A nanobody against a DUF4164 domain-containing protein

The starting design is a 117-residue nanobody that lies across a helical face of its target, a DUF4164 domain-containing protein from Alphaproteobacteria. Every structure and outcome here is computed, not measured.

Target sequence: MSLSPHDFNLRNHCRSLRTEMAGVRSDLSRLETERSDLRQEWERITSERHDGATGDRLEAIKAEQGRLRGRINVSETLIRQANERLKALTNDWDISGCNRA

Starting design: QVQLQESGGGLVQAGGSLRLSCAASGSTSSIGTTGWYRQAPGKQRELVAVIFDKYTYYADSVKGRFTISRDNAKNTVYLQMDSLRPEDTAVYYCNAFDPTYLGEDYWGQGTQVTVSS

Predicted complex (target, then binder):
Amino acid sequence: MSLSPHDFNLRNHCRSLRTEMAGVRSDLSRLETERSDLRQEWERITSERHDGATGDRLEAIKAEQGRLRGRINVSETLIRQANERLKALTNDWDISGCNRA
Amino acid sequence: QVQLQESGGGLVQAGGSLRLSCAASGSTSSIGTTGWYRQAPGKQRELVAVIFDKYTYYADSVKGRFTISRDNAKNTVYLQMDSLRPEDTAVYYCNAFDPTYLGEDYWGQGTQVTVSS
């Protein structure tokens, strides 16, 4: 006995959602690792500055801090976007009734 | 381990368009965020746009005029630059970040974009 058009479409929709949600979770894991690595480098170079770097080294550190701050801000923005996407997919999953499909 | 090569720069009149390409080669399967920076003479290098999968970020100065996109089959990221202004004149650099091996950064050599009035 074949599925009704409604049941067939729901199964396909839920399968698509499951695949996309898994992809977004993988994206979040990679982005969060990126942010963690950037924050560690920020801490390392900030500690070197606090420990009394001077002259050309101090100027190089300031430039690198500026770059890292900007990069961290971008990573936080991308993570926010991915979390919003996951929330939207989860809402669609719930409204569609995929737990019961 | 990853090499990035930019292309598509050149001279264009204000209001014109250019498309930059950044082709990646080598061990590219784990590369995450990819993007474009630019550096005008006497200025600090600044972020222009970033792409990760379906997620994008644009600097305020280029929103609505520039579009970043990715062709996974070609391992290539594009920057479509429309409505170009003289202040967009800079060397444009492609950047890629690989978060899976202690966060490696890769940079291209840069391509010159010159926008004349």
């Amino acid at each position: 006995m074949s599925l009704s058009p409604h049941d067939f479409n729901l199964r396909n929709h839920c399968r698509s959602l499951r695949t996309e949600m898994a992809g977004v979770r993988s994206d979040l894991s990679r982005l969060e690792t990126e942010r963690s690595d950037l924050r560690q480098e920020w801490e390392r170079i900030t500690s070197e500055r606090h420990d009394g770097a001077t002259g050309d080294r101090l100027e190089a550190i300031k430039a690198e801090q500026g770059r890292l701050r900007g990069r961290i801000n971008v990573s936080e923005t991308l993570i926010r976007q991915a979390n919003e996407r996951l929330k939207a997919l989860t809402n669609d999953w719930d409204i569609s009734g995929c737990n019961r499909a | 381990q990853v090499q990035l090569q930019e292309s598509g720069g050149g001279l264009v009149q204000a209001g014109g368009s250019l498309r930059l390409s950044c082709a990646a080669s080598g061990s590219t399967s784990s590369i995450g965020t990819t993007g474009w920076y630019r550096q005008a003479p006497g200025k600090q290098r600044e972020l222009v746009a970033v792409i990760f999968d379906k997620y994008t970020y644009y600097a305020d100065s280029v929103k609505g005029r520039f579009t970043i996109s990715r062709d996974n089959a070609k391992n290539t990221v594009y920057l479509q630059m429309d409505s170009l202004r003289p202040e967009d004149t800079a060397v444009y650099y492609c950047n890629a970040f690989d978060p899976t091996y202690l966060g490696e950064d890769y940079w291209g050599q840069g391509t010159q974009v010159t926008v004349s009035s």

Numbering runs sequentially along each chain, without an antibody scheme. The binder's CDR2 sets the rings of F52, Y55 and Y57 against the helices, while V50 and framework L47 meet target V74. In CDR1, T33 hydrogen-bonds to target E34 and R71. In CDR3, F97 and P99 rest against target E34, and D105 forms a salt bridge with target R67. Each trial alters the working design, meaning the best so far.

Trial 1. The changes are F to L at position 97 and G to I at position 103, both in CDR3. F97 lies against target E34 and R71; G103 has no consistent partner. The mutant's predicted binding is diminished. It takes no reliable pose, and the effects of the two changes cannot be separated.

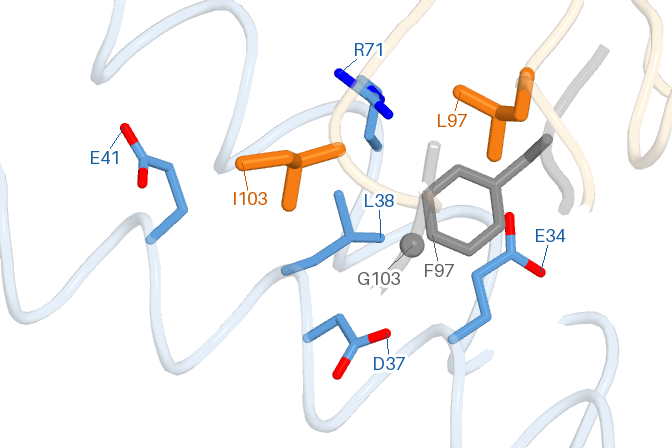
F to L at 97 and G to I at 103, with old side chains gray, new ones orange, and target E34, L38, E41 and R71 blue. Dashes in these pictures mark polar contacts in a single prediction; the description keeps to bonds found in a majority of the models.

Trial 2. Y to N at position 57 replaces the CDR2 ring covering target V74 and T77. Following this change, predicted binding is greatly reduced. The binder can no longer be placed with confidence; asparagine is probably too short and polar to cover that patch.

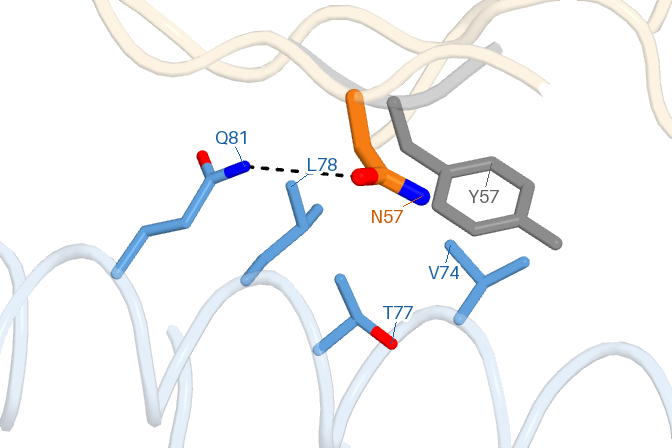
Y to N at 57, with target V74, T77, L78 and Q81.

Trial 3. P to N at position 99 alters CDR3 where it meets target T33 and E34. When it is applied, binding is expected to weaken. No dependable pose emerges. Proline may help both by packing and by restraining the loop.

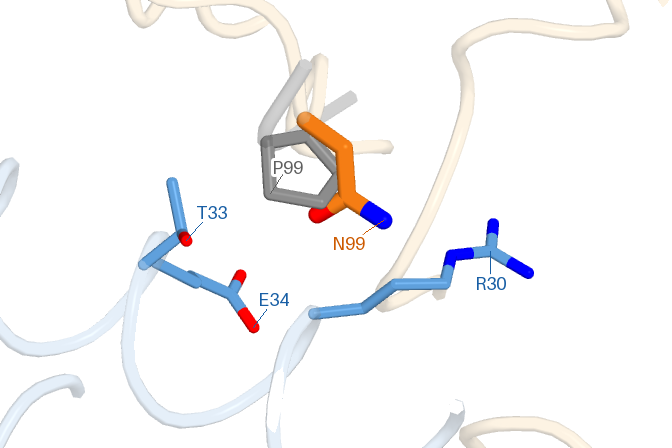
P to N at 99, beside target R30, T33 and E34.

Trial 4. Y to R at position 55 exchanges the CDR2 ring lying against target D27, Q81, A82 and R85. The computed effect on binding is a decrease. The pose is uncertain, but a flexible, charged side chain plausibly packs less well here and may be repelled by target R85.

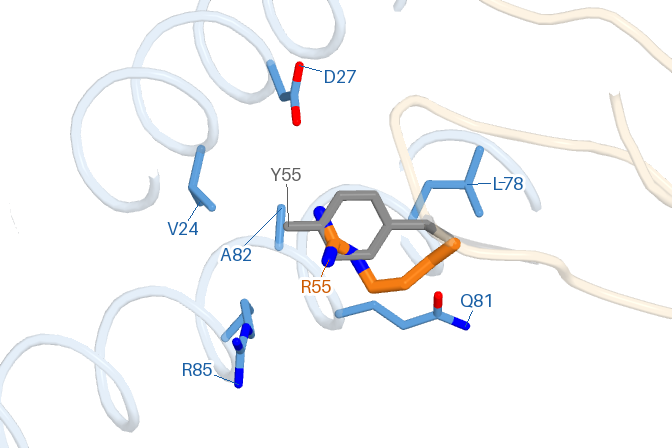
Y to R at 55, overlaid on the earlier pose, with target D27, Q81, A82 and R85.

Trial 5. S to G at position 30 trims a CDR1 residue with no lasting target contact. In this mutant, predicted binding is essentially preserved. Glycine finds no partner either, and the working design keeps serine.

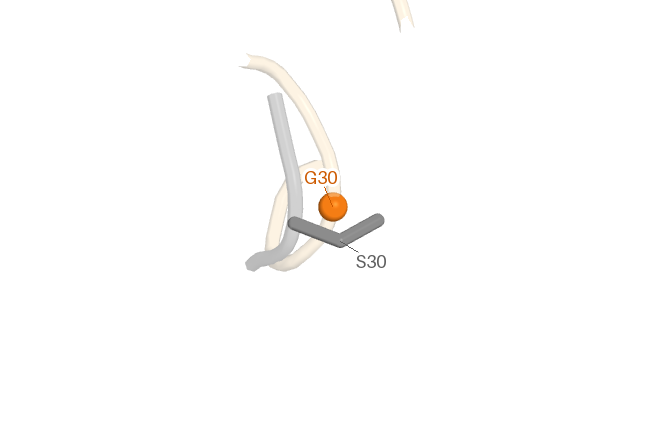
S to G at 30, with the old binder overlaid on the new pose and no target residue near enough to draw.

Trial 6. F to A at position 97 removes the ring resting on target E34 and R71. Following the change, modelled binding is reduced. No clear pose results. A methyl group probably cannot reach the carbon stems of those charged side chains, which offer useful packing surface.

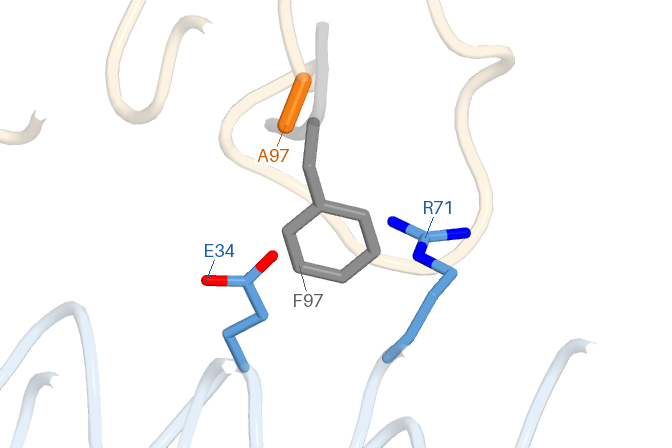
F to A at 97, with target E34 and R71.

Trial 7. S to L at position 29, in CDR1, accompanies F to L at position 97. S29 has no regular target contact, whereas F97 meets target E34 and R71. With both applied, binding is predicted to weaken. The placement is unreliable, and neither change can be blamed alone. The starting design remains the working design.

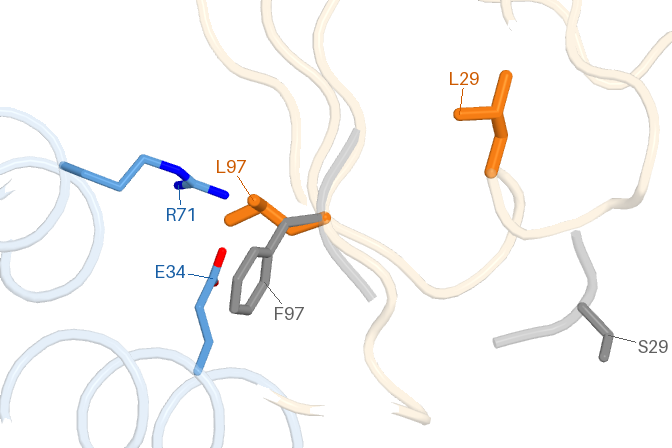
S to L at 29 and F to L at 97, overlaid on the earlier pose, with target E34 and R71.

Trial 8. D to G at position 53 removes a CDR2 carboxylate close to target D27. The predicted effect is an increase in binding. Glycine makes no persistent contact, and binder T33 stops packing against target E34. Relief of charge repulsion is the likely gain, perhaps helped by a freer backbone. G53 enters the working design.

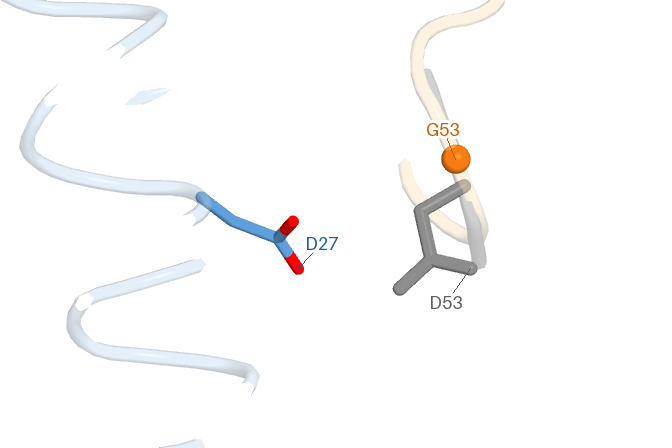
D to G at 53, beside target D27.

Trial 9. K to R at position 54 swaps the neighbouring lysine, which in the working design forms a salt bridge with target E20. The mutant shows diminished binding in the prediction. Arginine keeps the charge but holds no stable contact, suggesting that this version of CDR2 does not position it to make the bridge.

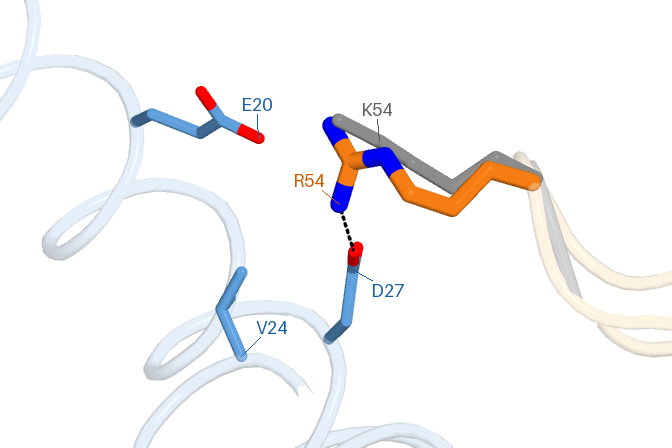
K to R at 54, with target E20, V24 and D27.

Trial 10. G to I at position 103, now alone, adds a branched side chain where CDR3 has no consistent contact. Following it, computed binding is reduced. Isoleucine does reach target E41, so the contacts do not explain the loss. Glycine stays.

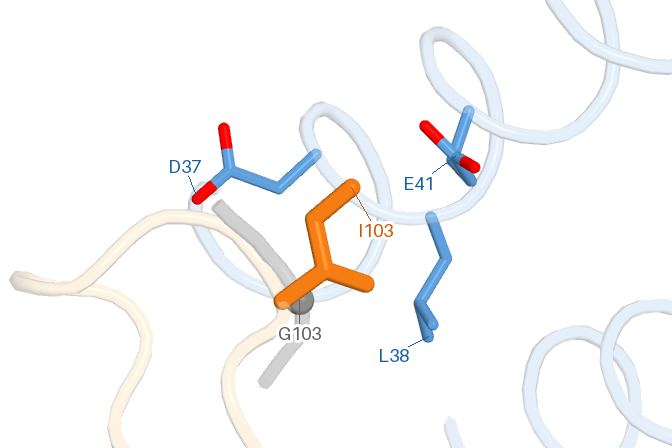
G to I at 103, with target D37, L38 and E41.

Trial 11. F to L at position 52 and Y to I at position 55 replace two CDR2 rings. F52 touches target D27, R30 and L31; Y55 touches target D27, Q81 and A82. When both are applied, binding is expected to strengthen greatly. L52 retains target R30 and L31, while I55 keeps the tyrosine's partners and adds target V24 and L78. Binder V50 also reaches target L78, and binder K54 settles against target G23 and V24, although hydrogen bonds from binder T33 and T56 are lost. The smaller aliphatic side chains probably seat the loop better on the nonpolar surface. The credit belongs to the pair, and both are carried forward.

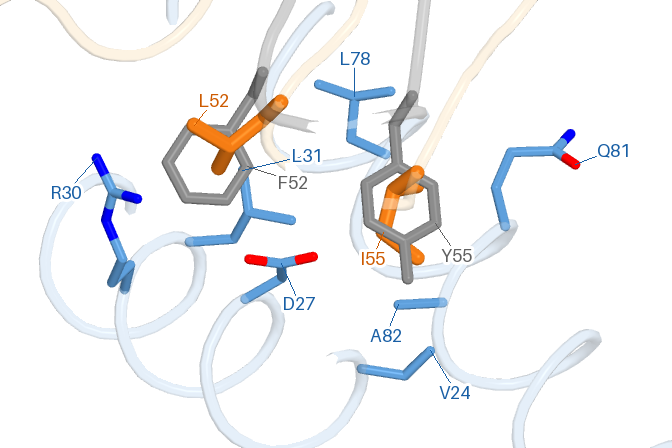
F to L at 52 and Y to I at 55, with target V24, D27, R30, L31, L78, Q81 and A82.

Trial 12. F to L at position 97 is tried alone, with the ring now against target E34, L38 and R71. The predicted change in binding is essentially none. Leucine keeps the same partners, so aromaticity seems dispensable in this setting. Binder T33 regains hydrogen bonds to target E34, while binder K54 leaves target G23 and V24. F97 stays.

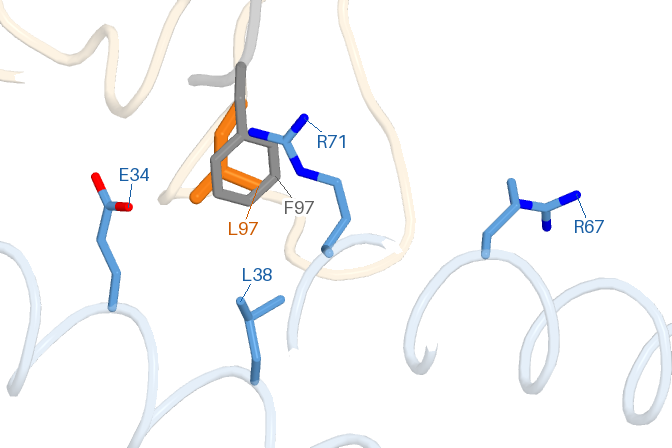
F to L at 97, among target E34, L38, R67 and R71.

Trial 13. I to Q at position 55 comes with F to K at position 97. I55 sits among target V24, D27, L78, Q81 and A82, and F97 against target E34, L38 and R71. The mutant's predicted binding is sharply diminished, with no trustworthy pose. Both sites trade hydrophobic side chains for polar ones, and lysine may repel target R71, but their shares of the loss are unknown.

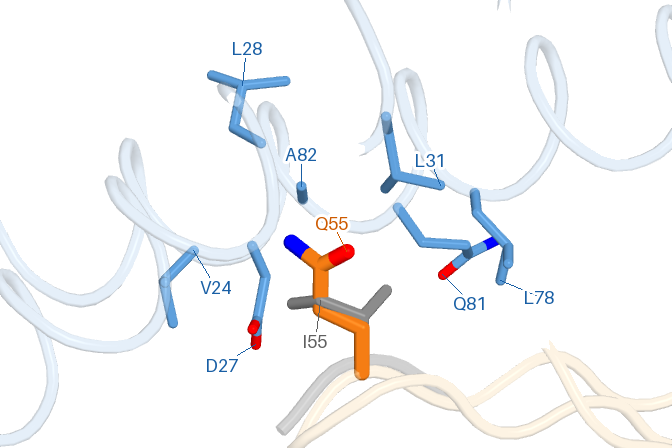
I to Q at 55, overlaid on the earlier pose, with target V24, D27, L78, Q81 and A82.

Trial 14. G to I at position 103 returns, with the glycine now grazing target R67. Following the change, modelled binding is about unaltered. I103 leans on target E41 and makes a backbone hydrogen bond with target R67. Binder T33 gains contacts while binder K54 loses some, so the effects may cancel. The change is not kept.

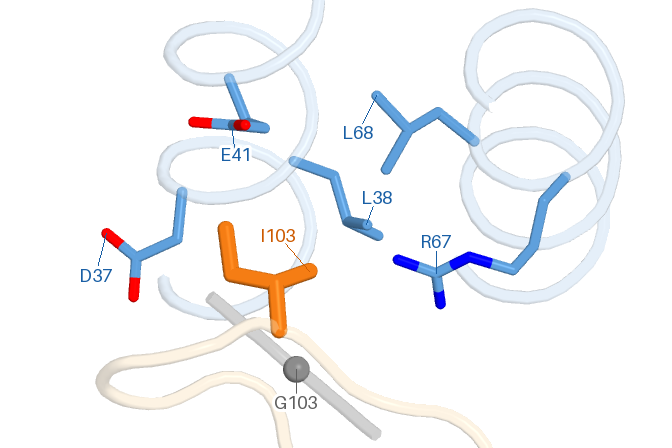
G to I at 103, with target L38, E41 and R67.

Trial 15. G to S at position 53 adds a small side chain where CDR2 just brushes target D27. When it is applied, binding is predicted to weaken. Serine also only brushes that residue; some contacts appear elsewhere, but binder V50 loses its packing with target V74, and binder D105 with target R67. Since serine is uncharged, glycine's size or backbone freedom probably matters too.

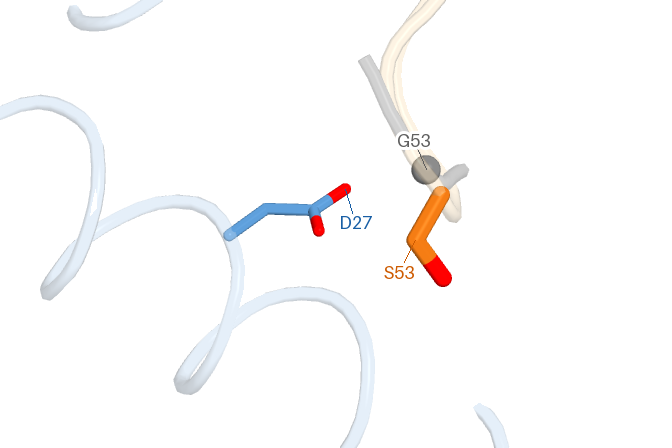
G to S at 53, beside target D27.

Trial 16. T to Y at position 33, in CDR1, is paired with L to F at position 102, in CDR3. Binder T33 lightly touches target L31, E34, R71, V74 and L78; L102 meets target E41 and has a backbone hydrogen bond with target R67. The computed result is a large decrease in binding. F102 keeps the leucine's contacts, and Y33 lies against target R71, V74 and L78, hydrogen-bonding to the arginine. Yet binder K54 and F97 lose some packing. Added bulk may unseat the other contacts, though neither change is isolated.

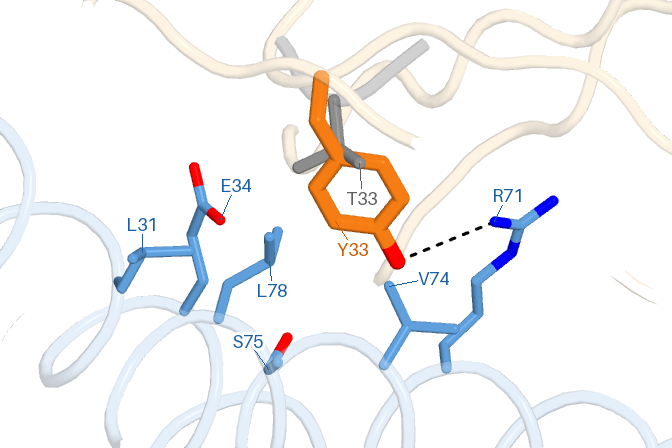
T to Y at 33, among target L31, E34, R71, V74 and L78.

Trial 17. The changes are K to H at position 54 and I to F at position 55. K54 runs along target E20, G23 and V24, with a backbone hydrogen bond to target D27; I55 occupies the patch around target V24 and L78. The mutant's binding is diminished in the model. H54 only skims target D27, and F55 reaches target R85 but loses L78, as does binder V50. The pair seems to undo the close fit of CDR2, despite restored hydrogen bonds from binder T33 and T56.

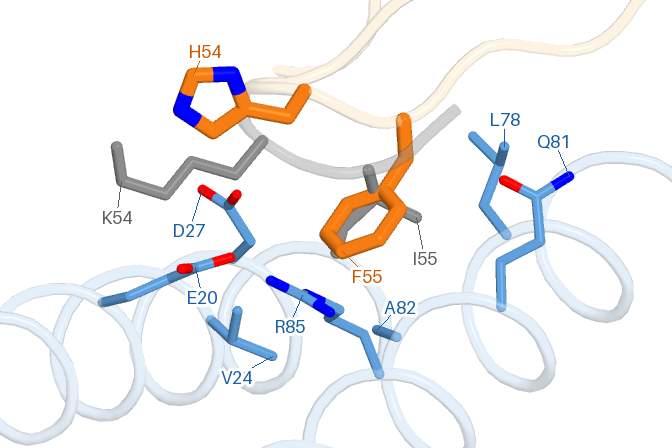
K to H at 54 and I to F at 55, with target E20, V24, D27, L78 and R85.

Trial 18. K to R at position 54 is repeated, now alongside L52 and I55, with the lysine lying along target E20, G23 and V24. Following the change, predicted binding is enhanced. R54 keeps that packing and the backbone hydrogen bond to target D27, and adds a salt bridge with target E20 and a backbone hydrogen bond with target R85. The same change lost ground in trial 9, so the reshaped loop probably now places arginine within reach of these partners. R54 is kept.

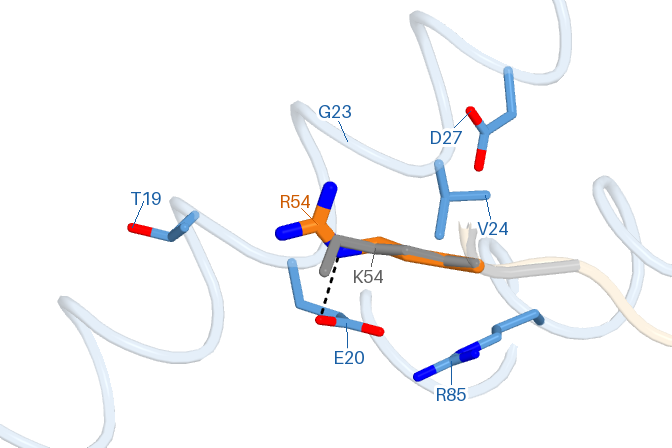
K to R at 54, with target E20, G23, V24, D27 and R85.

The best design overall comes from trial 18: QVQLQESGGGLVQAGGSLRLSCAASGSTSSIGTTGWYRQAPGKQRELVAVILGRITYYADSVKGRFTISRDNAKNTVYLQMDSLRPEDTAVYYCNAFDPTYLGEDYWGQGTQVTVSS

It differs from the start only in CDR2, carrying L52, G53, R54 and I55. Its predicted binding is far better, and its interface is modelled with confidence.

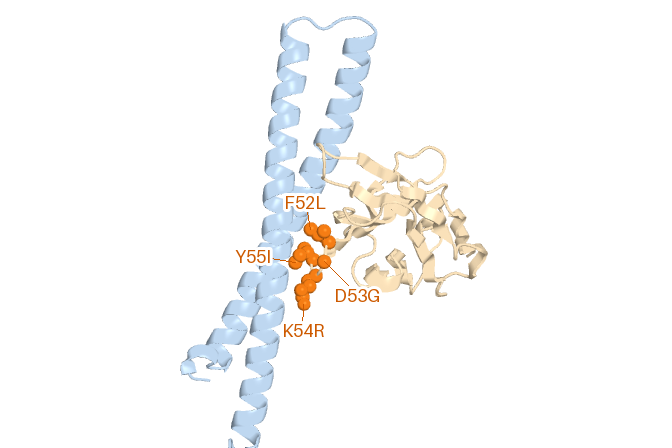
The final complex, with the target pale blue, the binder pale orange and side chains that differ from the start as orange spheres.

Against this target, the predictions favor a CDR2 that fits closely onto the helices. Aliphatic side chains at 52 and 55 work as a pair, leucine against target R30 and L31, and isoleucine among target V24, L78 and A82. Glycine is preferred at 53, beside target D27. Position 54 suits a long, positive side chain facing target E20, with arginine ahead of lysine only once L52 and I55 are present. Binder V50 and Y57 extend the packing over target V74, T77, L78 and Q81.

In CDR3, they favor proline at 99 and a sizeable hydrophobic residue at 97, where leucine can match phenylalanine. Binder N95 hydrogen-bonds to target R71, and binder D105 pairs with target R67 and R71, though neither position is varied.

The predictions disfavor aspartate or serine at 53, arginine at 55, asparagine at 57 or 99, and alanine at 97. They also argue against polar side chains at 55 and 97 together, or added rings at 33 and 102 together. Extra contacts alone are a poor guide: the largest predicted gain gives up hydrogen bonds while covering more of the nonpolar patch at target V24 and L78.